Engineer: The target is endoribonuclease YbeY from Synechococcus sp.

Target sequence: MNPLAAIELDLAYLGPDPLGEDRWVELLSSWLAQLQAELPSPLKADAYSLGLQFCDDAAIAELNGQWRQQPKPTDVLSFAAQEDAPEPLEGLPIELGDIVISIPTAERQAPEHGHSLQQELLFLASHGLLHLLGWDHPDEASLAAMLSRQDALVQGAAAH

Starting minibinder: SERKRELLGQAQAVIEAIVETRKVFLELIKNAKGEEDRAELEFELLQAIEQLAMRLKEIFEEIRQQ

Analyst: Every structure and binding effect here is computed, not measured.

Engineer: The first step edits the binder with E42A, M54Q and Q65R. Glu42 grazes target Leu14 and Gln53, while the other two have no lasting contact. What happens?

Analyst: The design ranks lower, so the start remains the incumbent. Ala42 rests on target Leu63, but the binder shifts and loses contacts with target Glu87 and Glu90. That shift may be the cost, though no single edit can be blamed.

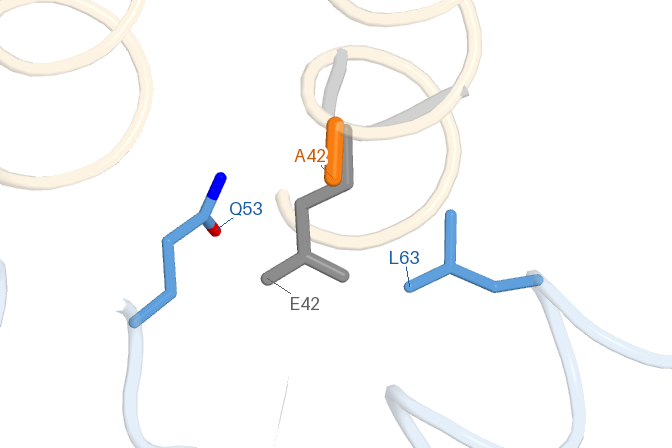
E42A near target Gln53 and Leu63, with the old binder overlaid on the new pose, the old side chain gray, the new one orange and target residues blue. These views use one predicted model apiece and draw its polar contacts as dashes; the discussion ignores those that don't recur across predictions.

Engineer: What about V19M, V24T and E50I? Val19 brushes target Asp10 and Ser49, Val24 has no steady partner, and Glu50 lies against target Trp67.

Analyst: These are predicted to boost binding greatly, and all three are kept. Ile50 packs against target Leu63 and Phe79, while Met19 only skims the surface. A hydrophobic side chain probably suits that nonpolar patch better than a carboxylate, although E50I is not tested alone.

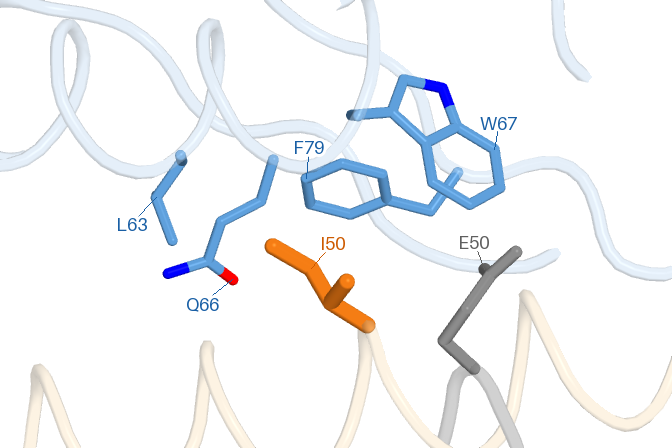
E50I among target Leu63, Gln66, Trp67 and Phe79.

Engineer: Next come Q12Y, M19Y and L46S. Gln12 grazes target Leu89 and Glu90, Met19 skims target Ser49, Pro93 and Glu95, and Leu46 sits against target Gln53, Leu63 and Val100.

Analyst: The calculation strongly disfavors them, and the incumbent stays. Both tyrosines hydrogen-bond to the target backbone, and Ser46 to target Gln53, but the Val100 contact disappears. Those bonds probably cannot repay the loss of leucine's hydrophobic bulk.

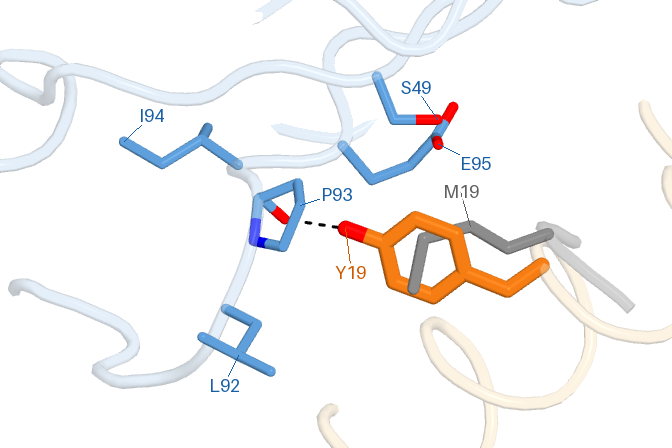
M19Y beside target Ser49, Pro93 and Glu95.

Engineer: How does E42A fare with E61R? Glu42 lightly touches target Leu14, Gly15 and Gln53, and Glu61 has no stable contact.

Analyst: The pair ranks slightly higher and joins the incumbent. Ala42 remains peripheral, while Arg61 forms a salt bridge with target Asp84. Reversing the charge beside an acidic loop plausibly helps. E42A has now appeared in both a loss and a gain, so its own effect is unclear.

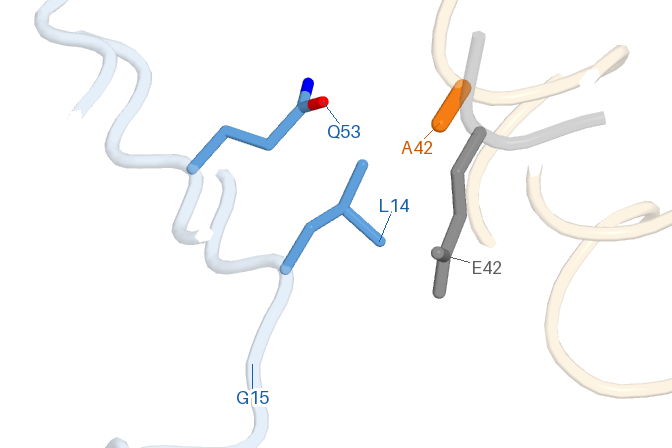
E42A near target Leu14, Gly15 and Gln53.

Engineer: And K57Y with R64L? Lys57 bonds to the backbone of target Ala80, lies on Ala81 and pairs with Glu83. Binder Arg64 leans on target Asp84.

Analyst: The ranking is about level, so neither is kept. Tyr57 hardly reaches target Asp84, and Leu64 meets target Pro86. A new salt bridge from binder Lys4 to target Glu87 may help offset the lost bonds.

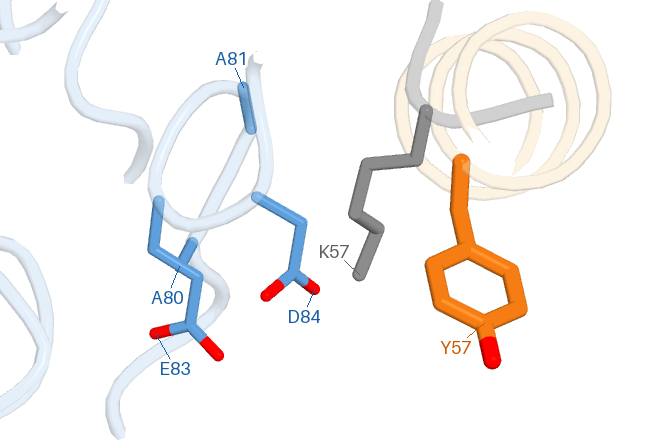
K57Y beside target Ala80, Ala81, Glu83 and Asp84.

Engineer: Now R22Q and A42L. On the target, Arg22 salt-bridges Glu95 and Asp98, hydrogen-bonds to Ser49 and the Gly97 backbone, and contacts Ala12 and Leu50. Binder Ala42 brushes target Leu14 and Gln53.

Analyst: This step is expected to reduce affinity sharply and is dropped. Leu42 settles against its two neighbors, but Gln22 holds only target Ala12 and Asp98. A shorter, neutral amide likely cannot replace arginine's charge and multiple hydrogen-bond donors.

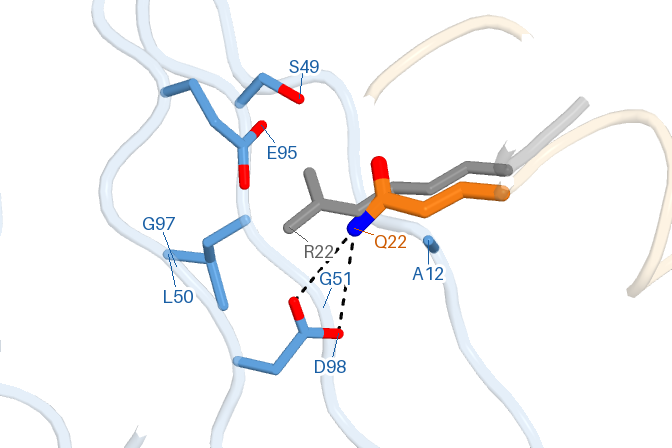
R22Q with target Ala12, Ser49, Glu95 and Asp98.

Engineer: What of I18R and I49F? Ile18 rests on target Glu95, and Ile49 just reaches target Asp98.

Analyst: The design is far inferior by the score, so the incumbent holds. Arg18 bonds to target Glu95, Gly97 and Asp98, and Phe49 covers target Ala12 and Asp98. Binder Arg22 trades target Ser49 and Leu50 for Asp10, which suggests that the newcomers crowd it out of its site.

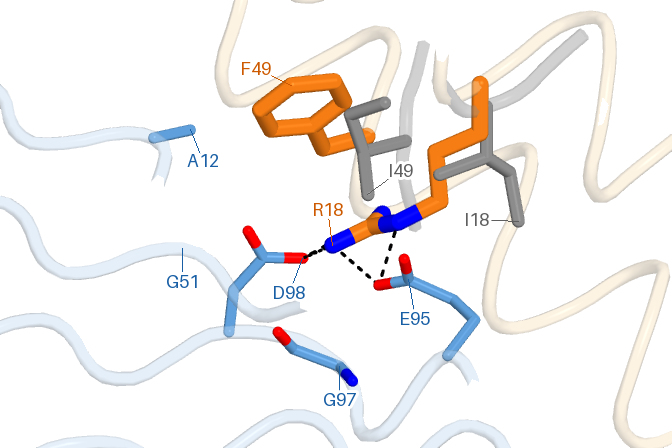
I18R and I49F near target Ala12, Glu95, Gly97 and Asp98.

Engineer: Then I15R, I29Y and Q47Y. Ile15 contacts target Leu89, Leu92 and Glu95, Ile29 touches target Leu14, and Gln47 hydrogen-bonds to target Gln66 and Trp67.

Analyst: They are predicted to diminish binding slightly and are set aside. Arg15 bonds to the backbone of target Leu89, Leu92 and Pro93, and Tyr29 to that of target Gly15. Tyr47 lies on target Trp67 without either former hydrogen bond. That loss, or placing a charge among leucines, may outweigh the gains.

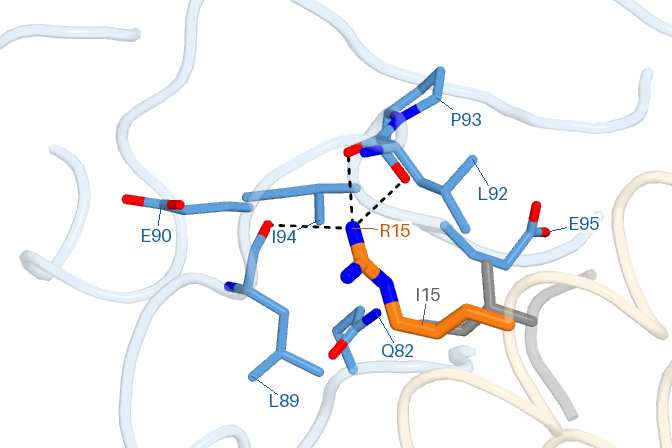
I15R beside target Leu89, Leu92, Pro93 and Glu95.

Engineer: How about F43M and L45K? Phe43 sits on target Glu62 and Leu63, and Leu45 grazes target Leu14.

Analyst: The calculation slightly favors them, and both carry forward. Met43 keeps those contacts and adds target Ala59, while Lys45 hydrogen-bonds to target Gln53. Flexible methionine may follow the target helix better, or the new bond may supply the gain.

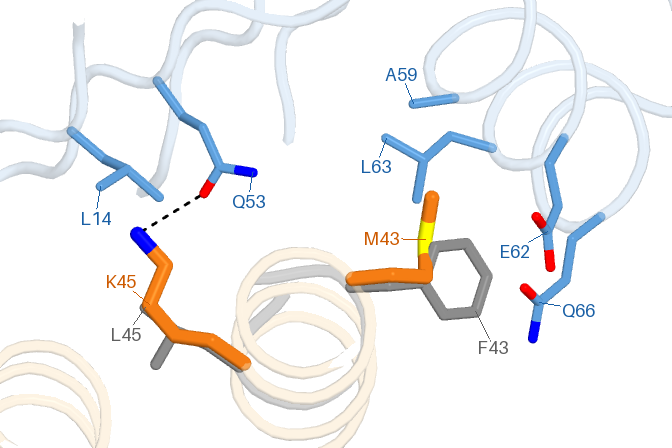
F43M and L45K with target Gln53, Ala59, Glu62 and Leu63.

Engineer: Next are K23R, F25Y and L28R. None of the old residues has a steady partner on the target.

Analyst: This design is slightly superior by the score and becomes the incumbent. The new residues also lack lasting contacts, so the interface does not explain the gain.

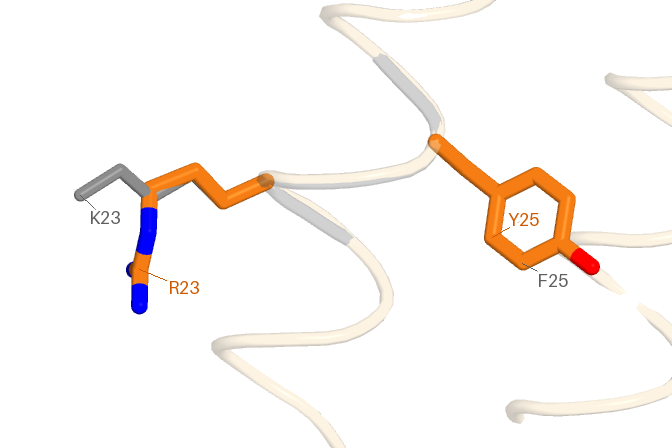
K23R and F25Y, with no target residue near enough to draw.

Engineer: What do A11Y and A42N do? Ala11 skims target Leu89, and Ala42 skims target Leu14 and Gln53.

Analyst: They rank lower and are discarded. Tyr11 bonds to target Gln82 and packs against Pro86 and Leu89, while binder Asn42 meets target Leu14. However, binder Leu46, Gln47 and Ala53 each lose a contact, so the added bulk may unsettle the second helix's fit.

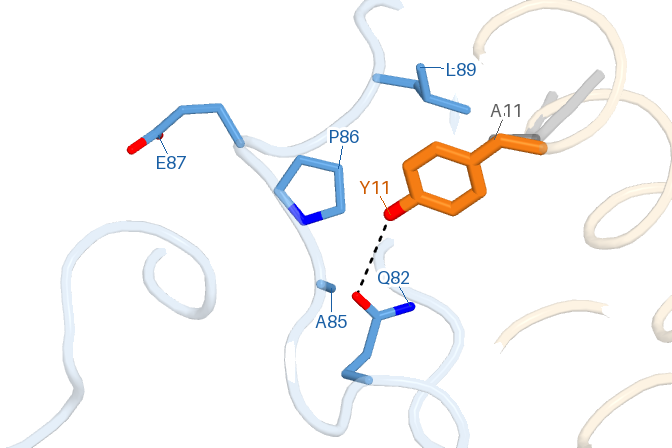
A11Y near target Gln82, Pro86 and Leu89.

Engineer: Consider Q12A, E16I, M54E and I59L. Gln12 rests on target Leu92, which Glu16 only brushes. Met54 lies against target Trp67, and Ile59 has no regular contact.

Analyst: Together they are expected to enhance affinity slightly, and all are kept. Ile16 now packs against target Leu92, Ala12 and Glu54 make only glancing contact, and binder Arg22 regains its bond to target Ser49. Isoleucine plausibly suits the leucine better than glutamate does, but the edits cannot be separated.

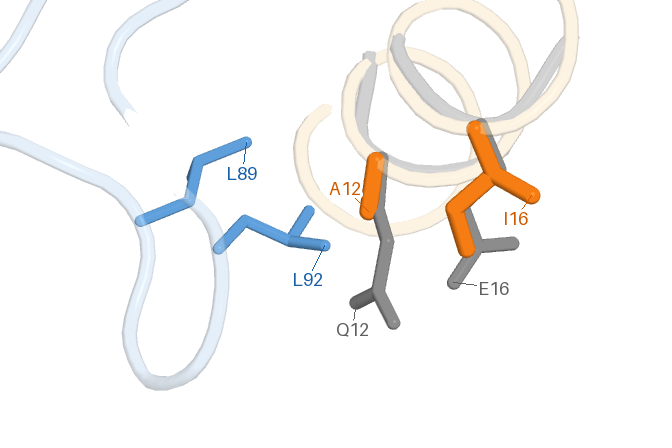
Q12A and E16I beside target Leu89 and Leu92.

Engineer: And M19L, L46M and L56V? Met19 contacts target Ser49 and Pro93, Leu46 contacts target Gln53, Leu63, Asp98 and Val100, and Leu56 grazes target Ala81.

Analyst: Predicted binding is essentially unchanged, so the incumbent stays. Met46 adds target Phe79, Leu19 keeps only target Pro93, and Val56 remains marginal. Position 46 seems to tolerate another hydrophobic side chain of similar size.

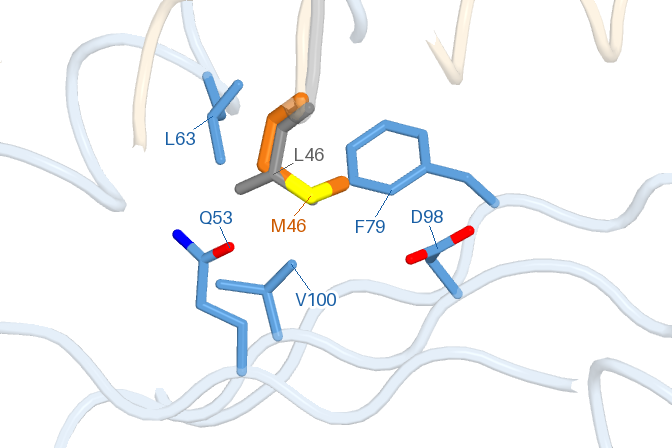
L46M among target Gln53, Leu63, Phe79, Asp98 and Val100.

Engineer: Now A53M and F60H. Ala53 sits on target Ala81, and Phe60 on target Ala85 and Pro86.

Analyst: The pair is disfavored by the calculation and left behind. Met53 adds target Phe79, Gly97 and Asp98, and His60 adds target Asp84, yet binder Lys57 loses target Ala80 and Ala81. Methionine may crowd that lysine, and polar histidine may suit the alanine and proline less well.

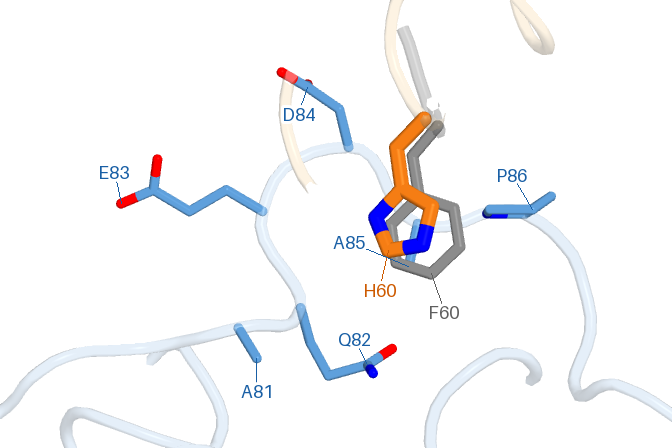
F60H beside target Asp84, Ala85 and Pro86.

Engineer: What about I15V and Q47N? Ile15 touches target Leu92 and Glu95, and Gln47 hydrogen-bonds to target Gln66.

Analyst: The design ranks about the same, so neither is adopted. Val15 retains both partners, and Asn47 bonds to target Trp67 instead. These shorter relatives apparently preserve enough of the original chemistry.

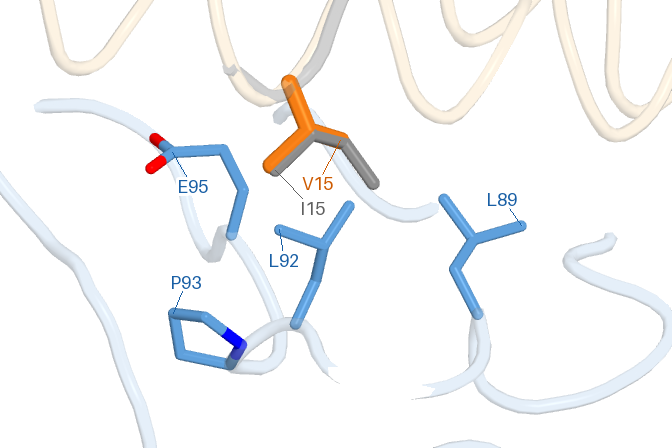
I15V near target Leu89, Leu92, Pro93 and Glu95.

Engineer: And R22Y with K57I? Arg22 holds its network around target Glu95 and Asp98, while Lys57 engages target Ala80, Ala81 and Glu83.

Analyst: It ranks far lower, and the incumbent stands. The binder cannot be placed reliably, so its new contacts are unknown. Since K57Y appeared in a neutral step and R22Q in a large loss, removing the arginine is the likelier cause.

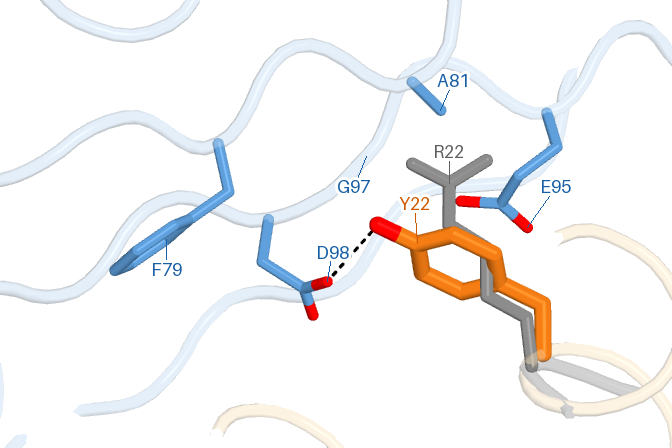
R22Y near target Glu95, Gly97 and Asp98, with the old binder overlaid on the new pose.

Engineer: Which design is best overall?

Analyst: The incumbent, which ranks far higher than the start and has a confidently predicted interface. It carries Q12A, E16I, V19M, K23R, V24T, F25Y, L28R, E42A, F43M, L45K, E50I, M54E, I59L and E61R.

Final sequence: SERKRELLGQAAAVIIAIMETRRTYLERIKNAKGEEDRAELAMEKLQAIIQLAERLKELFREIRQQ

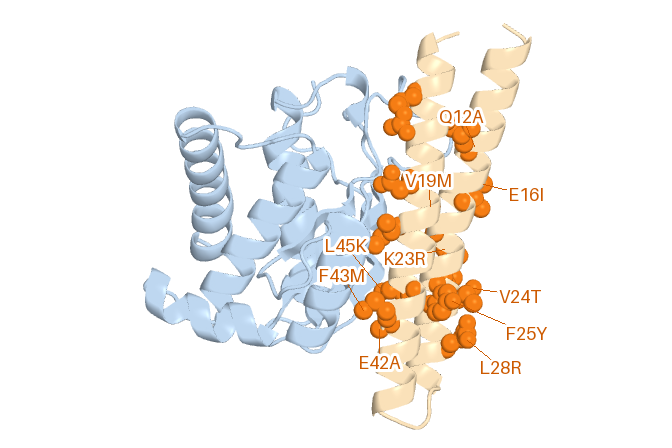
The final complex, with the target pale blue, the binder pale orange and side chains that differ from the start as orange spheres.

Engineer: What does this target want from a binder?

Analyst: Edits always come in groups, so individual roles are inferred. The predictions favor Arg22 facing target Glu95 and Asp98, with hydrophobic side chains on the patch formed by target Leu63, Trp67, Phe79 and Val100: leucine or methionine at binder position 46 and isoleucine at 50.

Around that center, they favor nonpolar binder residues at 15, 16, 19 and 60 against the target's long loop, methionine at 43, a small residue at 53, and hydrogen-bonding side chains at 45 and 47. They disfavor designs that replace Arg22, crowd it from 18 and 49, or make 46 small and polar. New contacts often fail to help when established ones are lost.